# Changing a minibinder against a bacterial four helix bundle protein

The starting design was a 73-residue minibinder that lay with its second and third helices, and the loop after them, against a bacterial four helix bundle protein. All structures and effects on binding described here were computed, and none was measured.

Target sequence: MFKFENLKVWQKSLDFIDLIYSLTKNFPKEETFGLTSQTRRASVSVALNIAEGSGKTTNKEFRKFLHDSLGSLRESVTLLIICKRQILISNEQFLKAYAMAEEISKMIYKLGLKIID

Starting binder sequence: RAKEIFSKLSDEEIKKFLRFSKDMGPISISELAELIFELVVFEDEEDGELTEEEKEELEEFQELFEKAVKKIQ

Computed backbone of the complex, before any changes:
């Protein structure tokens, strides 16, 4: 078992990816290489950055990847807003995904705070 | 509880937390205080949900933290 698999924020980021895949599953075929692909990729990058950062030898390097993960999370939120404006997801679906993103954001910041010094 | 938690923060520790926001991206002072408070309440666990009493204590902690930051800045 890799060390990052025990991180609660990494586990929660997988739940977020599952939700994104579920929400985008029935998007129109026109979006296959558009919003479907972009939203999924952004959400996957959240988890990938956490995992990569956890393997770094210094906490400063780890925080750099946590910063990048927050960037991917913000990208995911922007894509969700776009999906909502295009009526590809309902307001209820958007609010659920948004709340999960806020929770993950807070968890990433807390992890970053824990590793100061 | 808020005063007890705040009393354990030195100016040096507050400065460390302020520098943290430069590394991790923009976060308000009120939000930073909330993260610190929650880490203490949940004994360094990243998850958890505050009780209604703890939410009131958080508001007091946020006020104390914000005043300290203004004094440093």
């Amino acid at each position: 078992m890799f060390k990052f698999e025990n991180l609660k924020v990494w586990q929660k980021s997988l739940d977020f990816i599952d939700l994104i895949y579920s929400l985008t599953k029935n998007f129109p075929k026109e979006e296959t290489f558009g919003l479907t692909s972009q939203t999924r990729r952004a959400s996957v990058s959240v988890a990938l950055n956490i995992a990569e950062g956890s393997g770094k030898t210094t906490n400063k390097e780890f925080r750099k990847f946590l910063h990048d993960s927050l960037g991917s999370l913000r990208e995911s939120v922007t894509l969700l807003i776009i999906c909502k404006r295009q009526i590809l997801i309902s307001n209820e679906q958007f609010l659920k995904a948004y709340a999960m993103a806020e929770e993950i954001s807070k968890m990433i910041y807390k992890l970053g705070l824990k590793i100061i010094d | 509880r808020a005063k007890e938690i705040f009393s354990k923060l030195s100016d040096e520790e507050i400065k460390k937390f302020l520098r943290f926001s430069k590394d991790m991206g923009p976060i308000s002072i009120s939000e930073l205080a909330e993260l610190i408070f929650e880490l203490v309440v949940f004994e360094d666990e990243e998850d958890g949900e505050l009780t209604e009493e703890e939410k009131e204590e958080l508001e007091e902690f946020q006020e104390l933290f914000e005043k300290a930051v203004k004094k440093i800045q």

The binder's Phe17, Phe20, Met24, Ile27, Leu32, Leu35 and Leu39 covered a patch around the target's Tyr109, Leu113 and Ile116. Acidic side chains in the third helix and following loop formed salt bridges with the target's Lys8, Lys106, Lys110 and Lys114. Each candidate was made from, and compared with, the best design so far.

## Leucine 32 to tryptophan

Changing leucine 32 to tryptophan compromised the predicted affinity. Leu32, in the third helix, had rested against the target's Leu113, whereas the candidate could not be placed with confidence. The indole ring may have been too bulky there.

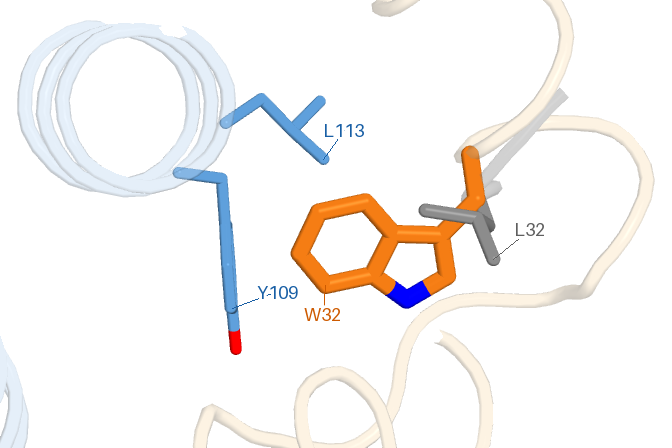
Leucine 32 to tryptophan near target Tyr109 and Leu113, with the old side chain gray, the new orange and target residues blue. The close-ups each come from a single predicted structure, whose polar contacts are dashed; the text goes by what most predictions agree on, which may be fewer bonds.

## Aspartate 23 to tyrosine and aspartate 47 to alanine

Together, these changes were predicted to leave the binder holding more tightly. In the second helix, Asp23 had only grazed the target's His67, while tyrosine's broad ring settled against it. Loop residue 47 gave up its salt bridge to target Lys8, and the binder's Ser21 and Met24 gained hydrogen bonds to target Tyr109 and Arg74, respectively. Both changes were carried forward, with their separate shares unknown.

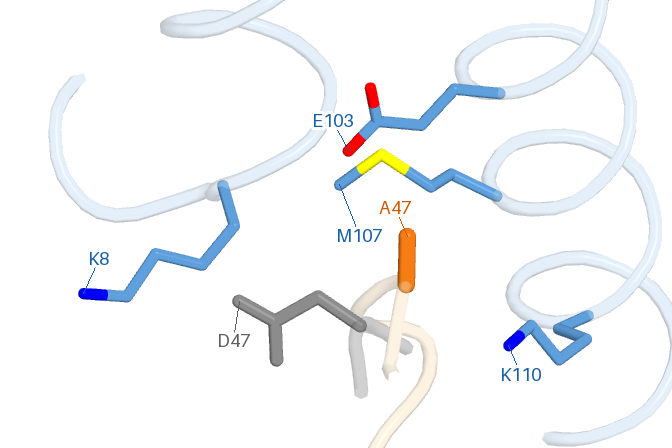
Aspartate 47 to alanine, with target Lys8, Glu103, Met107 and Lys110.

## Glutamate 46 to phenylalanine

Glutamate 46 to phenylalanine greatly destabilized the modelled complex. This loop glutamate had lain against the target's Lys8, with a backbone hydrogen bond to Lys110. With phenylalanine, no reliable pose emerged, perhaps because an uncharged ring suited these lysines poorly.

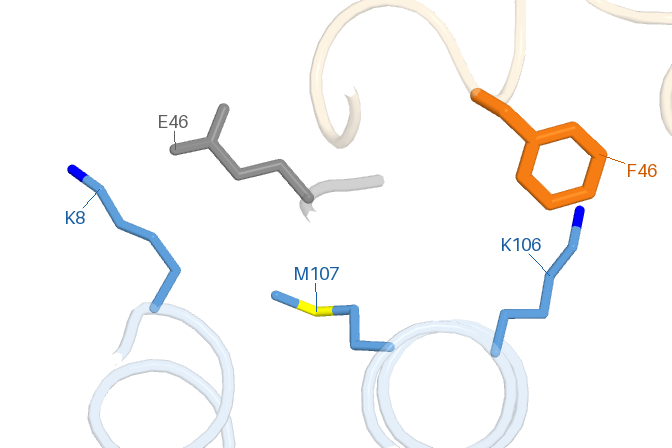
Glutamate 46 to phenylalanine, overlaid on the earlier pose, with target Lys8, Lys106 and Met107.

## Leucine 32 to isoleucine and glutamate 38 to aspartate

The computed verdict on this pair was a large loss. Ile32 lacked leucine's contact with target Leu113. Glu38, also in the third helix, had bridged target Lys106 and Lys110, but the shorter aspartate reached only Lys106. Either shortfall could have been responsible.

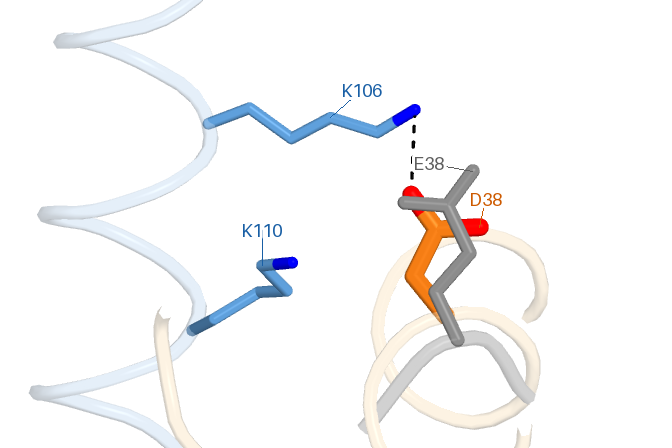
Glutamate 38 to aspartate, with target Lys106 and Lys110.

## Tyrosine 23 to aspartate and glutamate 54 to serine

This candidate was expected to bind far more weakly than the best design so far. Asp23 merely brushed target His67, and binder Ser21 lost its hydrogen bonds. Position 54, in the fourth helix, had no lasting target contact either way, making the missing tyrosine the likelier, though unproven, cause.

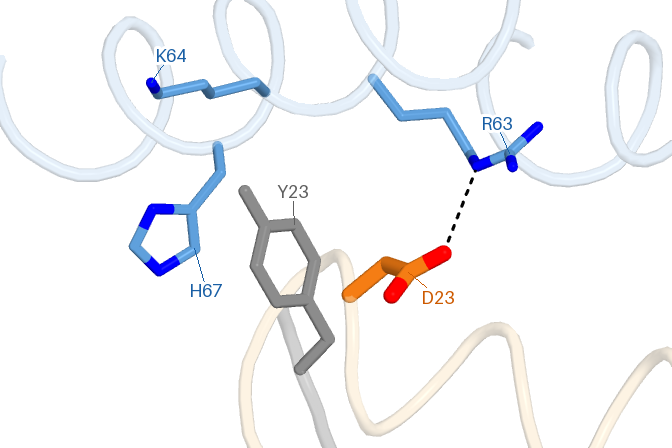
Tyrosine 23 to aspartate, with target Arg63, Lys64 and His67.

## Leucine 35 to tyrosine and alanine 47 to isoleucine

Given these changes, predicted binding was sharply diminished. Leu35, in the third helix, had nestled against target Lys106, Tyr109 and Lys110, while Ala47 skimmed the surface. Either larger replacement might have crowded the interface, but the pose was too uncertain to tell.

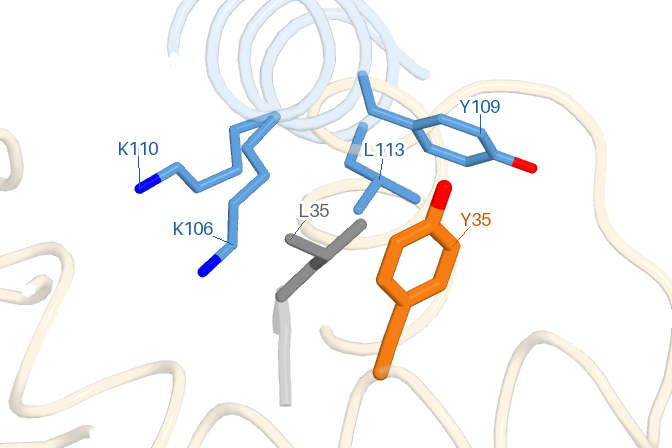
Leucine 35 to tyrosine, overlaid on the earlier pose, with target Lys106, Tyr109, Lys110 and Leu113.

## Glutamate 13 to arginine

Glutamate 13 to arginine improved the predicted affinity. The glutamate, in the second helix, had made no persistent contact. Arginine hydrogen-bonded to the backbone of the target's Ile116 and Asp117, and its long, positive side chain plausibly suited that acidic chain end. The change was kept.

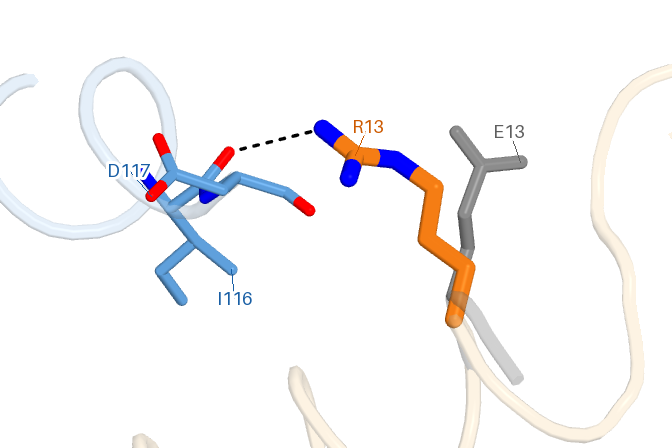
Glutamate 13 to arginine, with target Ile116 and Asp117.

## Lysine 16 to isoleucine and leucine 32 to valine

These changes probably left the binder holding much less tightly, according to the prediction. Lys16, in the second helix, had leaned on target Ile116, and Leu32 on Leu113. Shorter, branched side chains may have fallen short, although no dependable pose showed this.

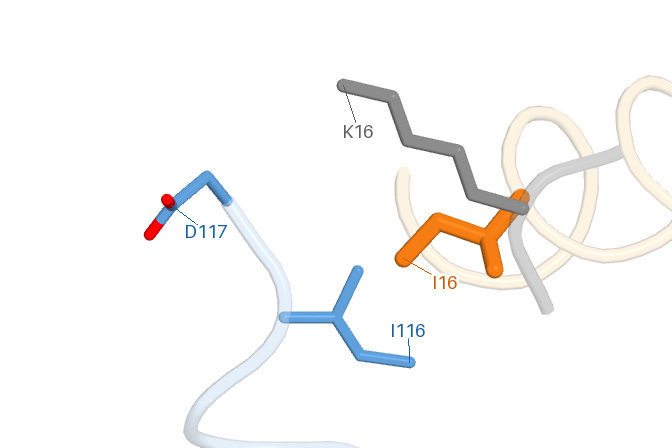
Lysine 16 to isoleucine, overlaid on the earlier pose, with target Ile116 and Asp117.

## Glutamate 38 to phenylalanine

Glutamate 38 to phenylalanine severely destabilized the predicted complex, leaving no credible pose. Phenylalanine cannot form the salt bridges that glutamate had made to target Lys106 and Lys110, so this lone change suggested that the charge mattered.

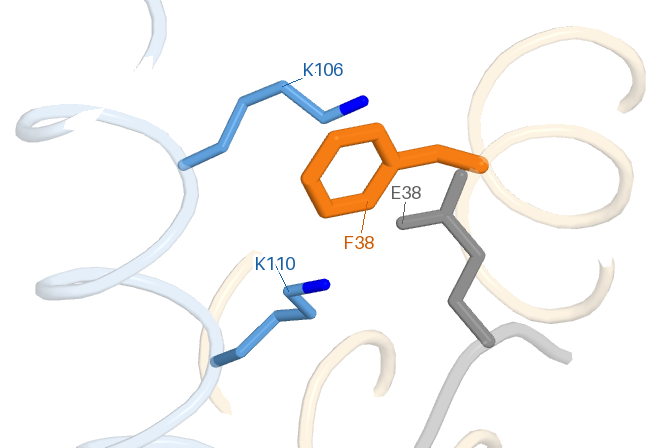
Glutamate 38 to phenylalanine, overlaid on the earlier pose, with target Lys106 and Lys110.

## Arginine 13 to glutamate and glutamate 45 to lysine

For these charge reversals, the computed verdict was a loss. Position 13 lost its hydrogen bonds to the target's chain end. Loop residue Glu45 had touched target Lys110 and Leu111 and paired with Lys114, whereas lysine, possibly repelled, held no contact. Binder Asp44 picked up the Lys114 salt bridge.

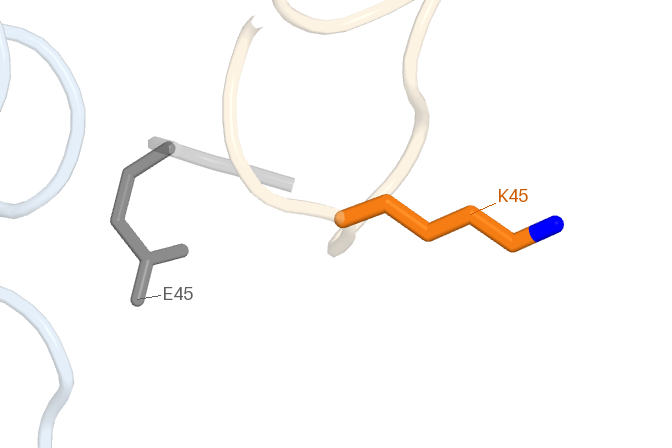
Glutamate 45 to lysine, with the old binder overlaid on the new pose and no target residue near enough to draw.

## Lysine 16 to phenylalanine and methionine 24 to histidine

One would expect this candidate, from the modelling, to bind much more weakly. Phe16 lost touch with target Ile116. Met24, in the second helix, had spanned target Leu66, His67, Leu70 and Tyr109. Histidine, stiffer and more polar, lay against Arg63 and His67 and left both leucines, which may have contributed.

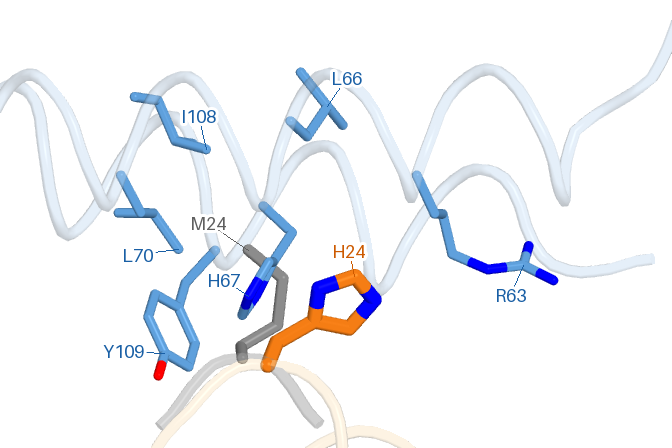
Methionine 24 to histidine, with target Arg63, Leu66, His67, Leu70, Ile108 and Tyr109.

## Glycine 25 to isoleucine and glutamate 38 to lysine

With this pair, the model anticipated greatly diminished binding and found no convincing pose. Loop residue Gly25 had sat just within reach of target Arg74 and Tyr109, where isoleucine might not fit. Lys38 would also have faced the two target lysines that glutamate had attracted.

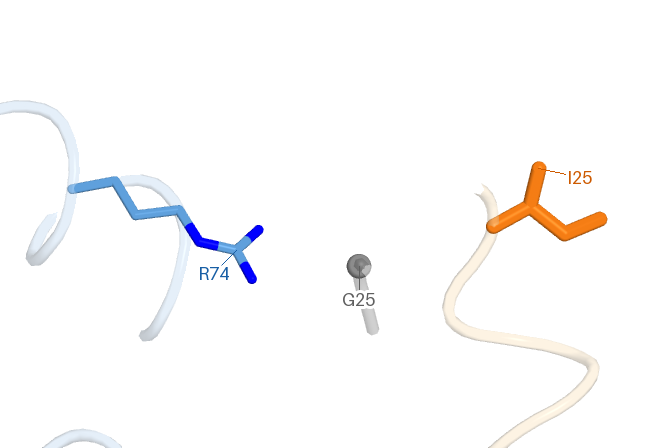
Glycine 25 to isoleucine, overlaid on the earlier pose, with target Arg74.

## Leucine 35 to isoleucine

Leucine 35 to isoleucine lowered the predicted affinity. The side chain kept target Tyr109 and Lys110 but traded Lys106 for Leu113, and binder Glu34 gained a salt bridge to Lys106. These contacts did not clearly explain the loss; since the two residues are isomers, shape may have mattered.

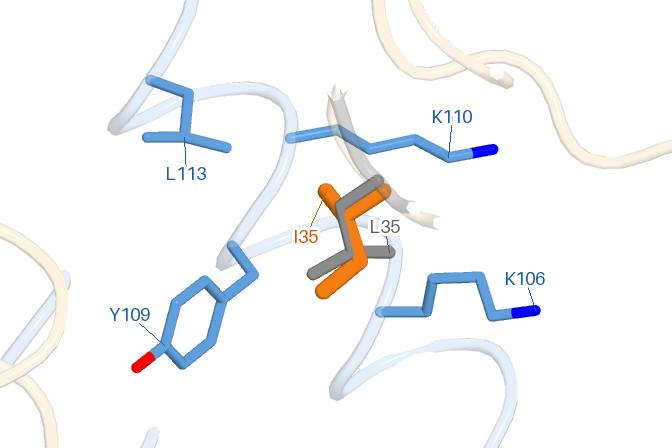
Leucine 35 to isoleucine, with target Lys106, Tyr109, Lys110 and Leu113.

## Phenylalanine 20 to histidine and leucine 35 to phenylalanine

This pair likely loosened the binder's predicted hold a great deal, and its placement became uncertain. Phe20, in the second helix, had covered target Arg63, Tyr109, Gly112, Leu113 and Ile116. Histidine offered that patch less hydrophobic surface, while Phe35 added bulk in place of leucine; either could have hurt.

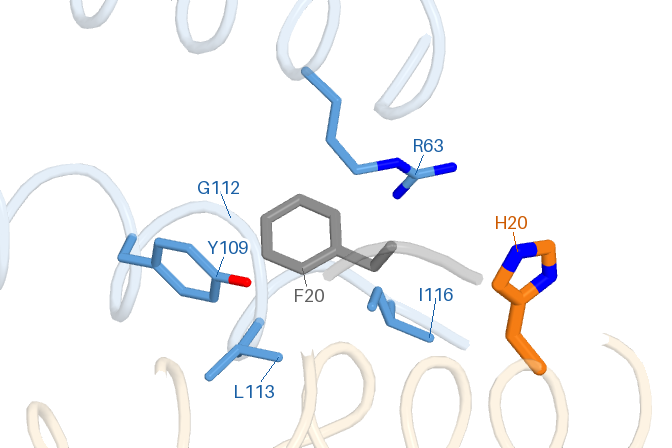
Phenylalanine 20 to histidine, overlaid on the earlier pose, with target Arg63, Tyr109, Gly112, Leu113 and Ile116.

## Aspartate 44 to tyrosine and glutamate 46 to lysine

These loop changes strongly destabilized the computed complex, and no trustworthy pose remained. Asp44 had grazed target Lys114, and Glu46 had contacted Lys8 and Lys110. Removing both acids and adding a positive charge presumably worked against this basic surface.

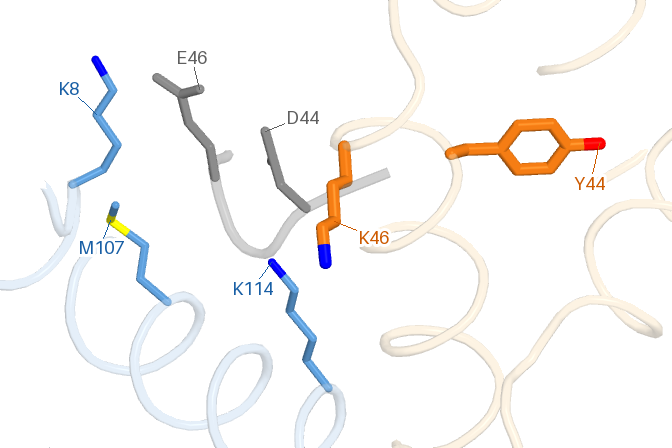
Glutamate 46 to lysine and aspartate 44 to tyrosine, overlaid on the earlier pose, with target Lys8, Met107 and Lys114.

## Arginine 13 to tyrosine and phenylalanine 17 to tryptophan

The predicted verdict here was a heavy loss, without a settled pose. Arg13 had bonded to the target's chain end, and Phe17, a helical turn along, had pressed on target Leu113 and Ile116. The lost charge or the larger ring could have been the cause.

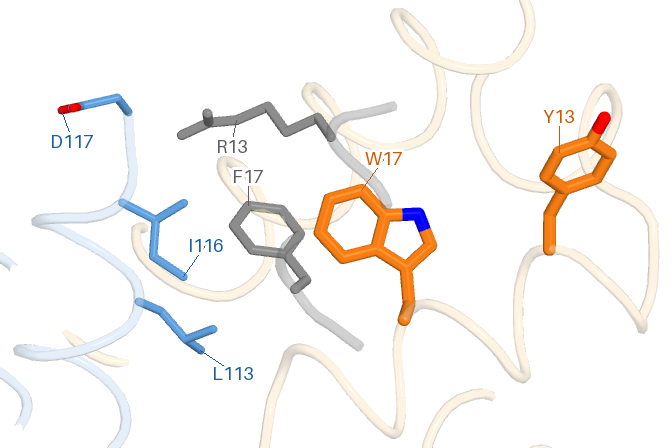
Phenylalanine 17 to tryptophan and arginine 13 to tyrosine, overlaid on the earlier pose, with target Leu113, Ile116 and Asp117.

## Lysine 16 to tyrosine

The lysine 16 to tyrosine candidate was expected to bind more weakly. Tyrosine kept the contact with target Ile116 and added a hydrogen bond to Arg63. However, binder Phe17 came off Ile116 and Leu39 off Lys114, so the new bond apparently came at its neighbours' expense.

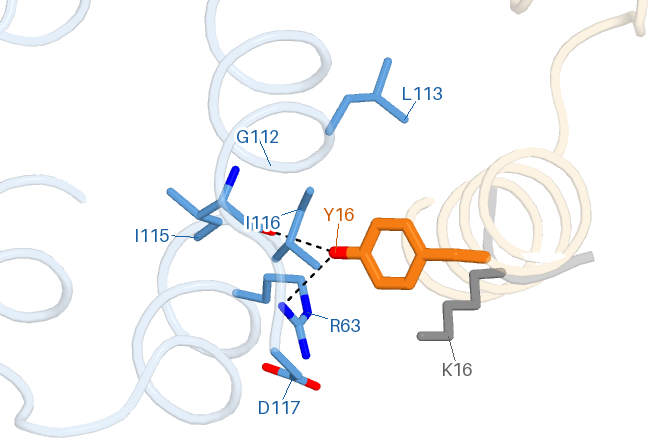
Lysine 16 to tyrosine, with target Arg63, Gly112, Leu113, Ile115, Ile116 and Asp117.

## Glutamate 34 to aspartate and leucine 39 to valine

Given these third-helix changes, modelled binding was much diminished and the pose doubtful. Glu34 had scarcely met target Lys106, while Leu39 had lain across Lys110, Leu113 and Lys114. Both replacements are shorter and less favorable in helices, so reach or folding may have suffered.

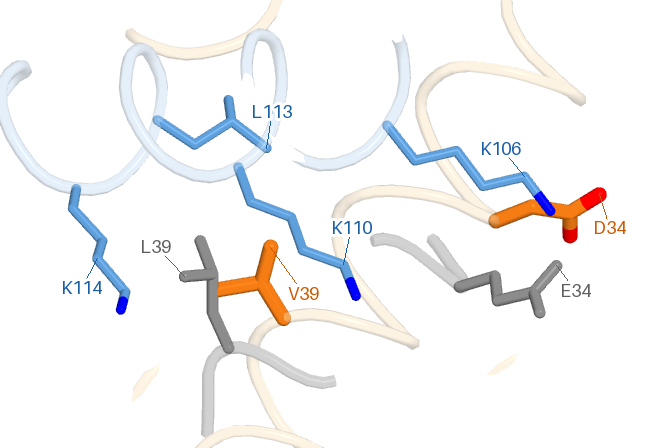
Leucine 39 to valine and glutamate 34 to aspartate, with target Lys106, Lys110, Leu113 and Lys114.

## Lysine 22 to arginine and proline 26 to glycine

Predicted affinity improved with this pair. Position 22, in the second helix, stayed clear of the target. Unlike proline, Gly26 lightly touched target Arg74, and its neighbour Gly25 gained a backbone hydrogen bond to that arginine. A more flexible loop may have allowed this, though neither change was tested alone. Both were kept.

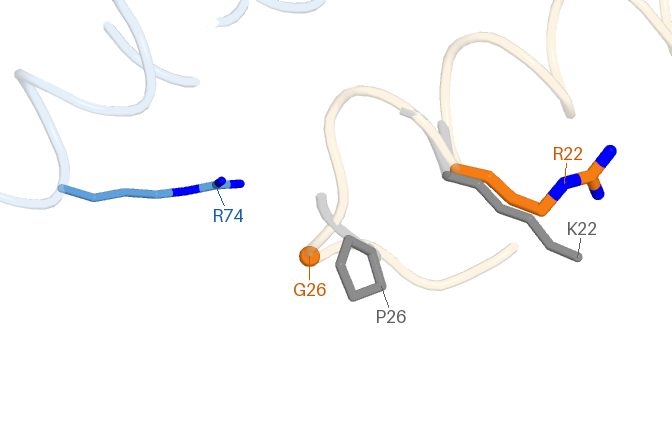
Proline 26 to glycine and lysine 22 to arginine, with target Arg74.

## What this target wants from a binder

That last candidate was the best overall, with a confidently modelled interface and predicted binding far better than the start. It carried the new residues Arg13, Arg22, Tyr23, Gly26 and Ala47.

Final binder sequence: RAKEIFSKLSDERIKKFLRFSRYMGGISISELAELIFELVVFEDEEAGELTEEEKEELEEFQELFEKAVKKIQ

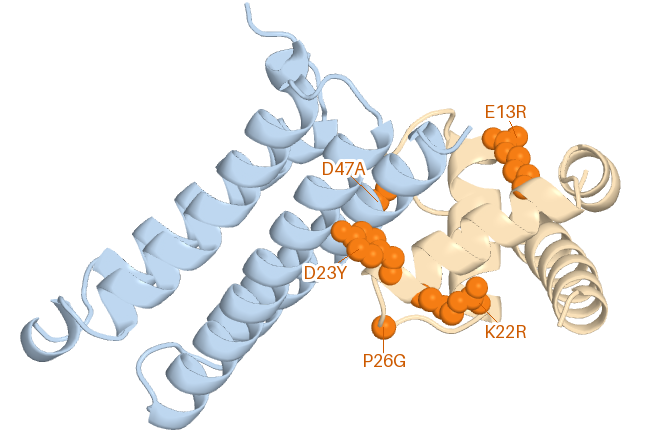
The final complex, with the target pale blue, the binder pale orange and side chains that differ from the start as orange spheres.

The predictions favored a closely fitted hydrophobic center: binder Phe17 and Phe20 and leucines 32, 35 and 39 over the target's Tyr109, Leu113 and Ile116, with flexible Met24 reaching its Leu66 and Leu70. They also favored acids at binder positions 38 and 44 to 46, facing the target's lysines, with glutamate's reach at 38.

At the edges, the preferred designs had an aromatic ring at 23 against target His67, glycines at 25 and 26 beside Arg74, and lysine at 16. Arginine at 13 helped on its own, although its hydrogen bonds were not among the final design's contacts.

The predictions argued against bulky rings or beta-branched residues in place of the central leucines, and against rings or positive charges in place of the acids. Many of these preferences rested on paired changes, so the firmest evidence was for Arg13, Lys16, Leu32, Leu35, Glu38 and Glu46, the binder positions tested singly.